# A nanobody against an XRE family transcriptional regulator

The target was an XRE family transcriptional regulator from Bacillaceae.

Target sequence: MRELNLDDLLELADEEDKLLNKKLKISKIIYETMKERNLSMKKVADQIEGIGSANISRIVHGENYKINALLKVLELLDLELEVVSKKVEK

Starting nanobody, numbered sequentially along the chain: QVQLQESGGGLVQAGGSLRLSCAASGTIDPLLVYGWYRQAPGKERELVAGIFPNGSTNYADSVKSRFTISRDNAKNTVYLQMNSLKPEDTAVYYCAAAHLFDPSDQYWGQGTQVTVSS

Structure prediction before any mutation:
């Protein structure tokens, strides 16, 4: 029996699902950082004014969230958001 | 830690419909991605549909618009609604789940046979 492969599921995505792929890359880094530091969603939310556990959950699950909420979580976790230009090859 | 049990397979005439169910039991992680795979005789297993924790769904081109994957979180059950069935949909259908951020954490059902007669 073949193992389920997330890459196979992501390859089924049409262009509309490419947004989820990008959000999940951010989500994975946040999830891994919280796990490394033994931080629950509640512990993270408690340290950020105006951010609840629901905000953290939305970020981790790749749901819709406000950019300000993401930036506050990144700051708490000592993470930076960097935007780079893509290079187009023929 | 997670057990998956498929049901709802059977014999159906071409053009008909079936609804497959995949009941999950055990310690259910909310970050699981669920998928349906199928394997026809003499063919490789192929991914049919998937559903992500945020509710987003994906489909193979061969089943798009005919099949719908859905989830009932209260019952820990994933469904595959199969409409407008064709003989080429005949296969063993498998439910699978994997952790979104740790794919080595995977679970598979035993499979359920779907046979579409012309």
């Amino acid at each position: 029996m073949r193992e389920l492969n997330l890459d196979d599921l992501l390859e089924l995505a049409d262009e509309e699902d490419k947004l989820l792929n990008k959000k999940l890359k951010i989500s994975k880094i946040i999830y891994e950082t919280m796990k490394e530091r033994n931080l629950s969603m509640k512990k993270v939310a408690d340290q950020i004014e105006g951010i609840g556990s629901a905000n953290i959950s939305r970020i981790v699950h790749g749901e819709n969230y406000k950019i300000n909420a993401l930036l506050k979580v990144l700051e708490l976790l000592d993470l930076e958001l960097e935007v780079v230009s893509k290079k187009v090859e023929k | 830690q997670v057990q998956l049990q498929e049901s709802g397979g059977g014999l159906v005439q071409a053009g008909g419909s079936l609804r497959l169910s995949c009941a999950a039991s055990g310690t259910i992680d909310p970050l699981l991605v669920y998928g349906w795979y199928r394997q026809a005789p003499g063919k490789e297993r192929e991914l049919v549909a998937g559903i992500f924790p945020n509710g987003s769904t994906n489909y193979a081109d061969s089943v798009k618009s005919r099949f719908t994957i859905s989830r009932d979180n209260a019952k820990n059950t994933v469904y595959l609604q199969m409409n407008s069935l064709k003989p080429e949909d005949t296969a063993v259908y498998y439910c699978a789940a994997a952790h979104l951020f740790d794919p080595s954490d995977q679970y598979w059902g035993q499979g359920t046979q779907v046979t579409v007669s012309s």

All structures here, and all verdicts on whether binding rose, fell or held, came from computation rather than measurement.

## The CDR loops and the target's N-terminal half

For this binder, L31R/S56G was predicted to hinder binding. The binder's L31, in CDR1, had rested against target Y31, V60 and H61, while S56 in CDR2 only grazed target L20. The variant could not be placed reliably, so we can only suspect that a charged arginine suited the leucine's largely nonpolar site poorly. The starting design remained the baseline.

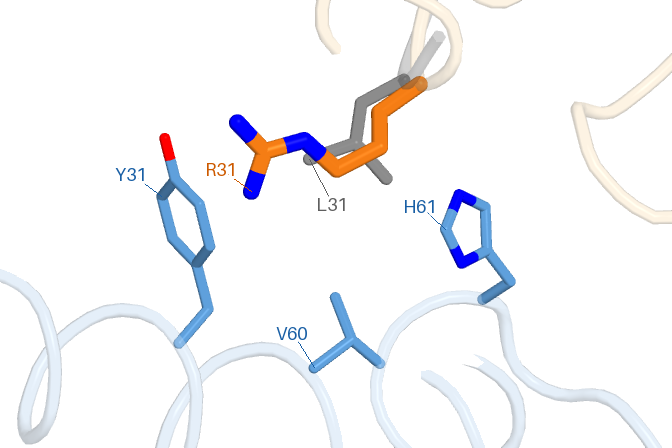
L31R, laid onto the earlier pose, is shown by target Y31, V60 and H61, with the old side chain gray, the new one orange and target residues blue. Dashes in these pictures mark polar contacts in a single prediction; the text counts only contacts that most of the models share.

With D102N/Q106N in place in CDR3, the target was engaged about as well as by the baseline, according to the prediction. Position 102 made no steady contact either way. The shorter N106 still touched target L4, but gave up E3 and a hydrogen bond to the L4 backbone, apparently at little cost. The baseline stood.

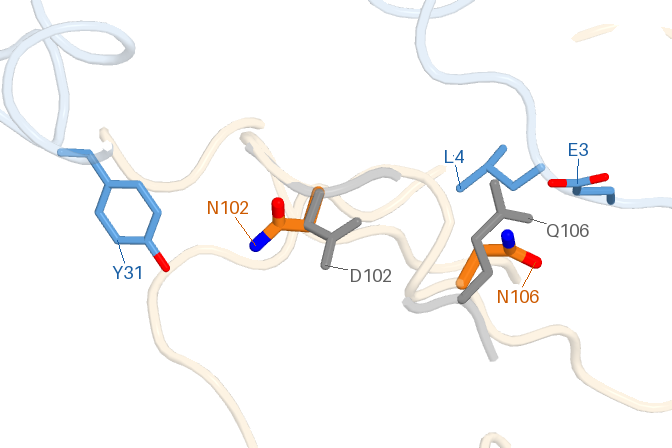
Q106N and D102N are shown with target E3, L4 and Y31.

Consider G35V/N58R. Predicted affinity was raised greatly, and this variant became the baseline. In CDR1, valine reached target L4 where glycine had made no steady contact. In CDR2, N58 had touched target L12 and A13 and hydrogen-bonded to the L9 backbone. The longer arginine lay along L9, L12 and A13, formed a salt bridge with D17, and hydrogen-bonded to N21 and the backbones of L10 and D17.

Arginine can offer its nonpolar stem to leucines and its charged tip to an aspartate, which plausibly suited this mixed surface, though the two substitutions shared the credit. The binder's N54 meanwhile lost a hydrogen bond to the target's G62 backbone.

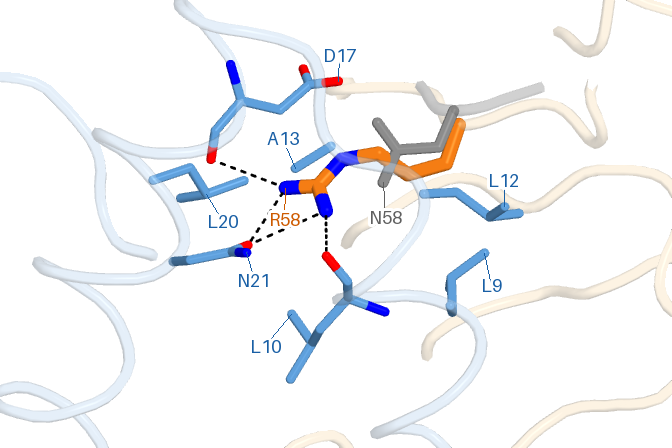
N58R is shown with target L9, L10, L12, A13, D17, L20 and N21.

The binder next received P30A/F52A/P53F/Y59Q, and the predicted outcome was a steep decline. F52 in CDR2 had nestled among target L9, L10, L20 and L24, whereas alanine met only L12. The new F53 reached target A13 and L20, but the pose shifted, and the binder's L31 and V33 lost contacts. Removing a large ring from a leucine cluster was a likely cause, although four changes came together.

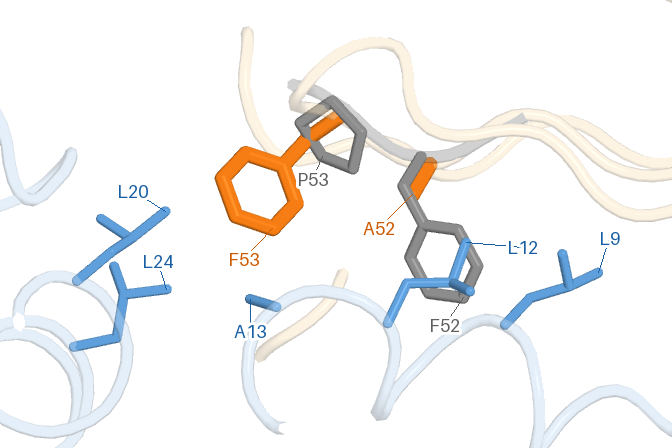
F52A and P53F are shown with target L9, L12, A13, L20 and L24, the old binder laid onto the new pose.

## The surface around target S27 and H61

For this binder, S56T/F101Y was predicted to be binding-neutral. Threonine made fuller contact with target L20. In CDR3, F101 had lain against target S27, K28, Y31 and V60; tyrosine kept these, added L24, and hydrogen-bonded to S27 and the V60 backbone. The extra contacts brought no clear gain, and the baseline was kept.

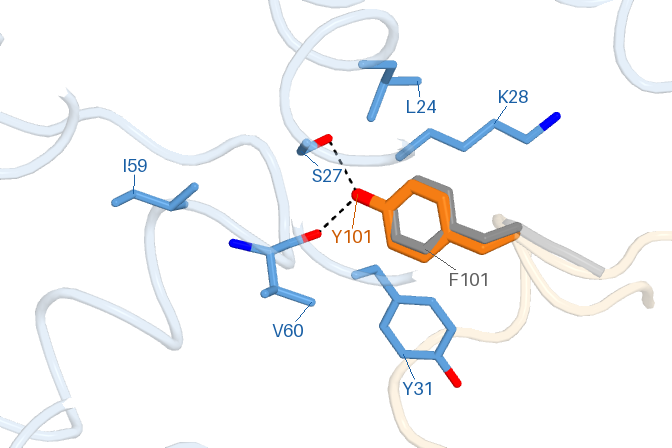
F101Y is shown with target L24, S27, K28, Y31, I59 and V60.

With P30S/N54S in place, modelled binding again matched the baseline, which stayed. In CDR1, serine turned a glancing contact with target H61 into a hydrogen bond. At 54, however, the smaller serine only brushed target L20 and E63, against which asparagine had rested. A gain and a loss may have cancelled.

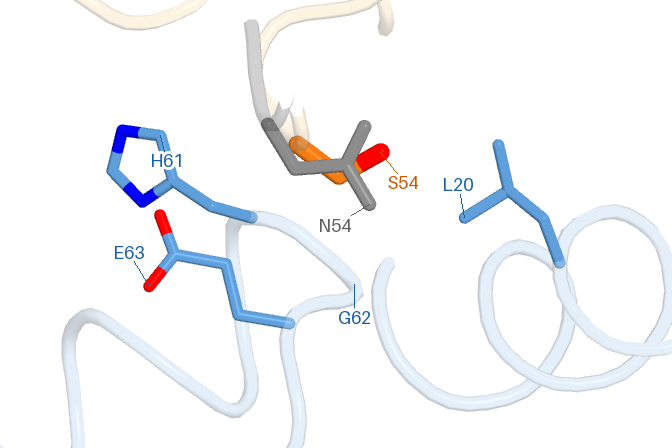
N54S is shown with target L20, H61, G62 and E63.

Take L31K/G50A. Predicted affinity was lowered sharply. Lysine kept target H61 and formed a salt bridge with E63, but left Y31 and V60. Position 50 still barely reached target L9, and the binder's V33, F52 and N54 each lost a leucine contact. Both variants with a positive charge at 31 had now fared worse, suggesting a preference for a nonpolar residue, though neither isolated it.

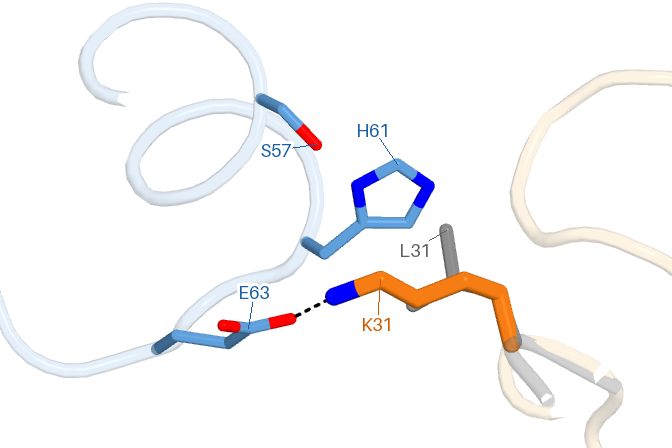
L31K is shown with target S57, H61 and E63, the old binder laid onto the new pose.

The next change was P30S/F101Y, and the computed outcome was an improvement, making this the baseline. S30 hydrogen-bonded to target H61, which proline had only skimmed. Y101 kept the phenylalanine's contacts and added hydrogen bonds to target S27 and the V60 backbone, while the binder's N54 regained its bond to G62. Each substitution had appeared earlier in a neutral pair, so the benefit may have needed both, or their earlier partners may have masked it.

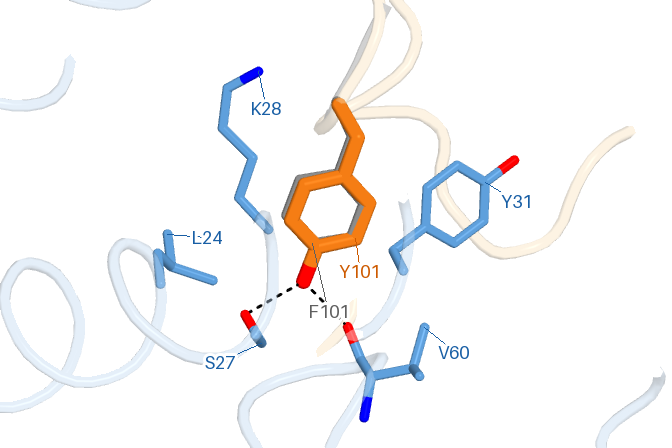
F101Y is shown with target L24, S27, K28, Y31 and V60.

For this binder, Y101F/Q106W was predicted to hinder binding severely. Without the hydroxyl, residue 101 lost its bonds to target S27 and V60, though its backbone bonded to K28. Tryptophan kept the glutamine's contacts and added target L6, but the binder's V35 came away from L4. Since phenylalanine had served in earlier baselines, the bulk at 106 may have contributed to so large a drop.

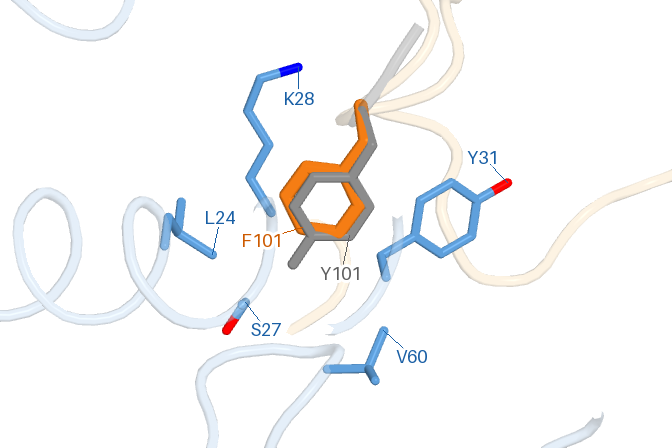
Y101F is shown with target L24, S27, K28, Y31 and V60.

With V33I/Y101I in place, the target was expected to be engaged far worse than by the baseline. V33 in CDR1 had touched target L6, and Y101 had supplied both a ring and a hydroxyl, neither of which isoleucine offers. No dependable pose emerged, so contacts could not explain the loss.

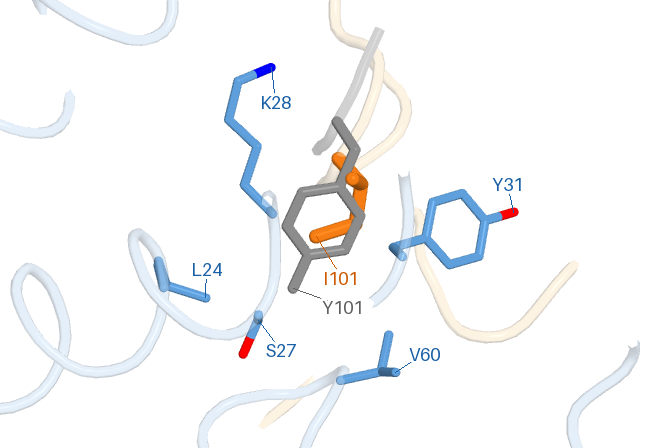
Y101I is shown with target L24, S27, K28, Y31 and V60.

Now consider G50P/F52Y/P53H/Y101R. Predicted affinity fell far below the baseline, again with no trustworthy pose. Positions 50 and 53 had been marginal contacts, but F52 and Y101 had each touched several target residues. A hydroxyl among the target's leucines, an arginine near its K28, or a proline constraining CDR2 could each have been responsible.

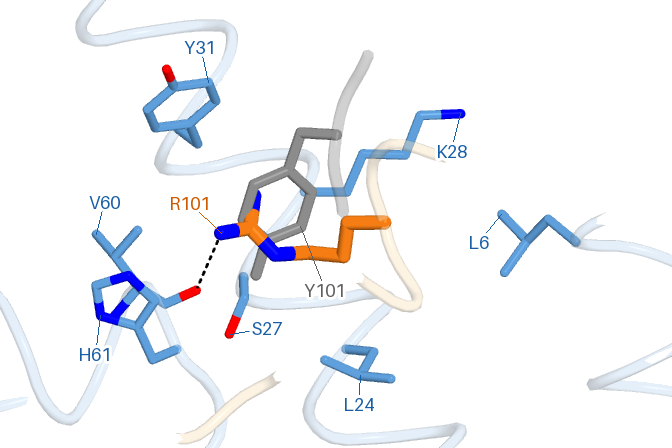
Y101R is shown with target L6, L24, S27, K28, Y31, V60 and H61.

## The target's N-terminal leucines and D17

The binder then received S56T/Y59H/A98V/D102N. The predicted outcome was an improvement, and all four were carried into a new baseline. In CDR3, A98 had touched only target L4, while the larger valine reached both L4 and L6. T56 settled against target L20, and the binder's R58 recovered a bond to the L10 backbone. H59 stayed peripheral, and N102 made no steady contact. Fuller nonpolar packing was a reasonable explanation, but no substitution was tested alone.

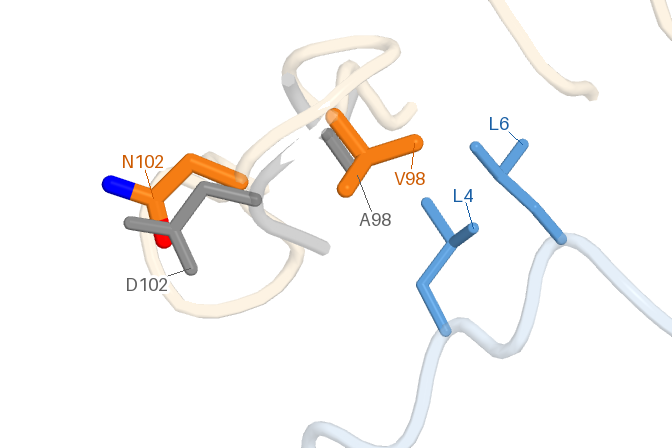
A98V and D102N are shown with target L4 and L6.

For this binder, V33R/R58H was predicted to hinder binding greatly. Histidine scarcely reached target A13, forfeiting the arginine's salt bridge with D17 and its hydrogen bonds. R33 traded target L6 for L10, bringing a charge among leucines, and the binder's V35, L47 and F52 lost contacts too. Either substitution could have been costly.

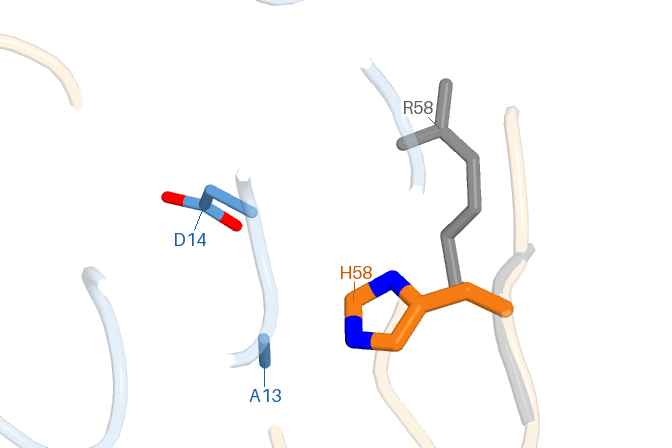
R58H is shown with target A13 and D14, the old binder laid onto the new pose.

With V33E/V98A in place, modelled binding was worse than the baseline's. Glutamate still touched target L6, but put a charge against a nonpolar side chain. Alanine kept L6 and lost L4, and the binder's Y101 lost its bond to target S27. The result was consistent with a preference for valine at one or both sites.

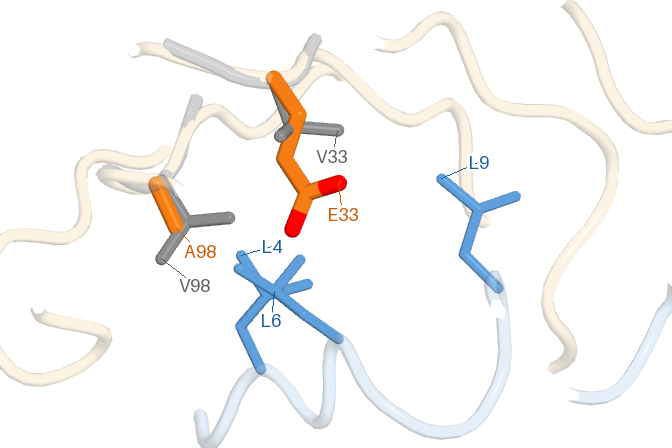
V98A and V33E are shown with target L4, L6 and L9.

## The contacts of CDR2 and its neighbouring loops

Consider R58G/Y101F. Relative to the baseline, predicted affinity was much reduced. Glycine, with no side chain, only skirted target L12 and A13 and left D17 without its salt bridge. Phenylalanine stayed against target S27, K28 and Y31, but lost V60 and both of the tyrosine's hydrogen bonds. Two sets of polar contacts had gone at once, which probably explained the size of the loss.

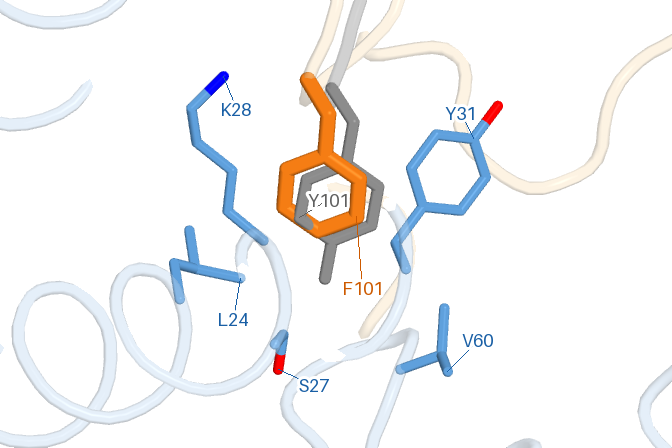
Y101F is shown with target L24, S27, K28, Y31 and V60.

The pair V33I/Y101I was then made on the newer baseline, and the computed outcome was again a large decline. This time there was a pose to read. I33 only grazed target L6 and L9. I101 lay against target K28, Y31 and E32, with a backbone bond to K28, but had left S27 and V60. Isoleucine seemed unable to cover the tyrosine's site, although its effect was never separated from that of V33I.

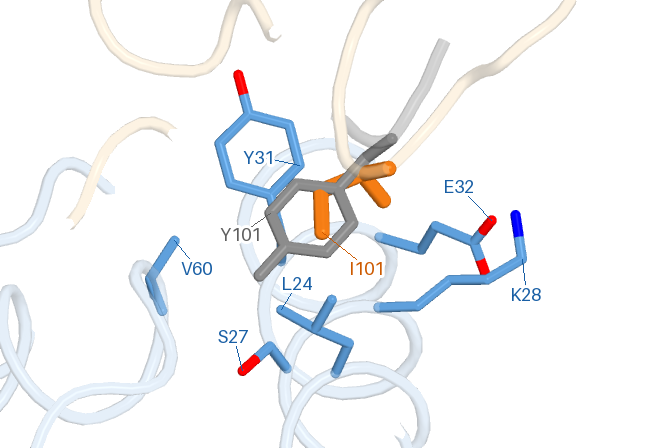
Y101I is shown with target L24, S27, K28, Y31, E32 and V60.

For this binder, V35G/R58N, which restored two starting residues, was predicted to hinder binding. G35 lost target L4, and N58 made only slight contact with E11 and L12, without the arginine's bonds to L10, D17 and N21. The reversal supported the value of the V35 and R58 pair without dividing the credit.

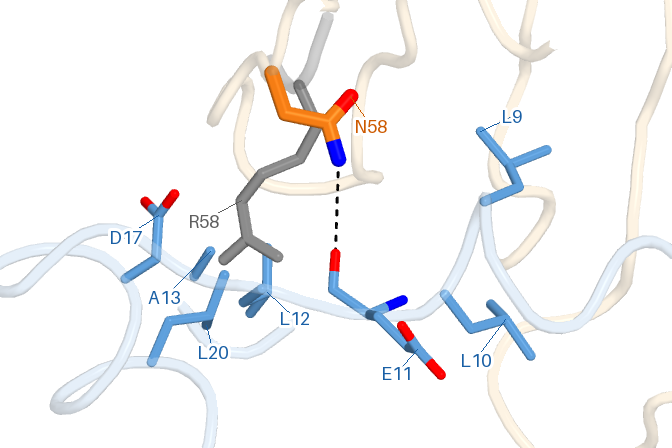
R58N is shown with target L9, L10, E11, L12, A13, D17 and L20.

With N54F/H59M in place, the target was predicted to be engaged far worse than by the baseline. N54 had touched target L20, G62 and E63 and bonded to the G62 backbone. Phenylalanine, which cannot make that side-chain bond, met only H61, and the binder's Y101 lost its bond to S27. Position 59 remained marginal. Since serine at 54 had been tolerated in another pair, the ring's bulk may have mattered more than the missing bond.

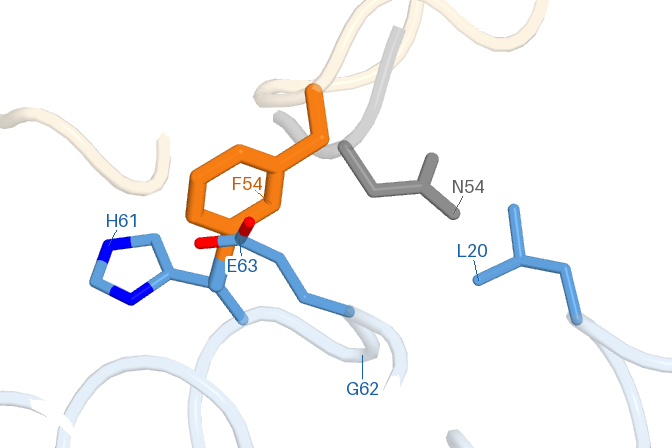
N54F is shown with target L20, H61, G62 and E63.

## The whole interface

The best design carried P30S/G35V/S56T/N58R/Y59H/A98V/F101Y/D102N. It was predicted to bind far better than the start, with a confidently modelled interface.

Its sequence was: QVQLQESGGGLVQAGGSLRLSCAASGTIDSLLVYVWYRQAPGKERELVAGIFPNGTTRHADSVKSRFTISRDNAKNTVYLQMNSLKPEDTAVYYCAAVHLYNPSDQYWGQGTQVTVSS

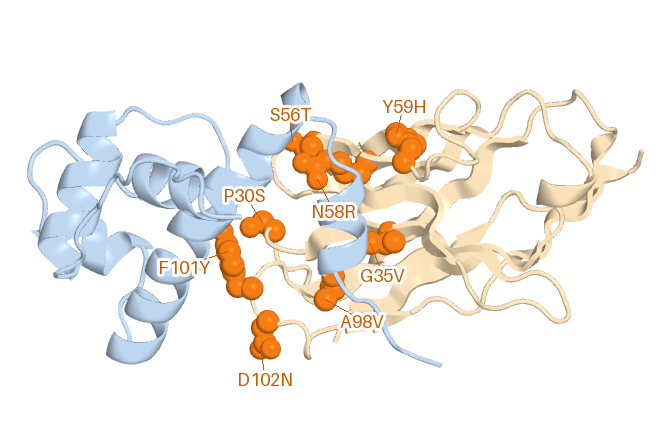
The whole final complex is shown with the target pale blue, the binder pale orange and the side chains that differ from the start as orange spheres.

What did this target want? With the caution that substitutions always came in groups, the predictions favored nonpolar cover for its leucines. Binder V33, V35 and V98, with framework Y37 and W108, covered target L4 and L6. Binder L47 met L9 and L12, F52 sat among L9, L10, L20 and L24, and T56 touched L20. Binder L31 covered target Y31 and V60.

The predictions also favored well-placed polar groups: a long, positive arginine at binder position 58 for target D17 and N21, a tyrosine at 101 for S27 and the V60 backbone, and small polar residues at 30 and 54 for H61 and the G62 loop. They argued against charges at 31 or 33, shorter side chains at 52 or 58, replacing the tyrosine at 101, and bulky rings at 54 or 106.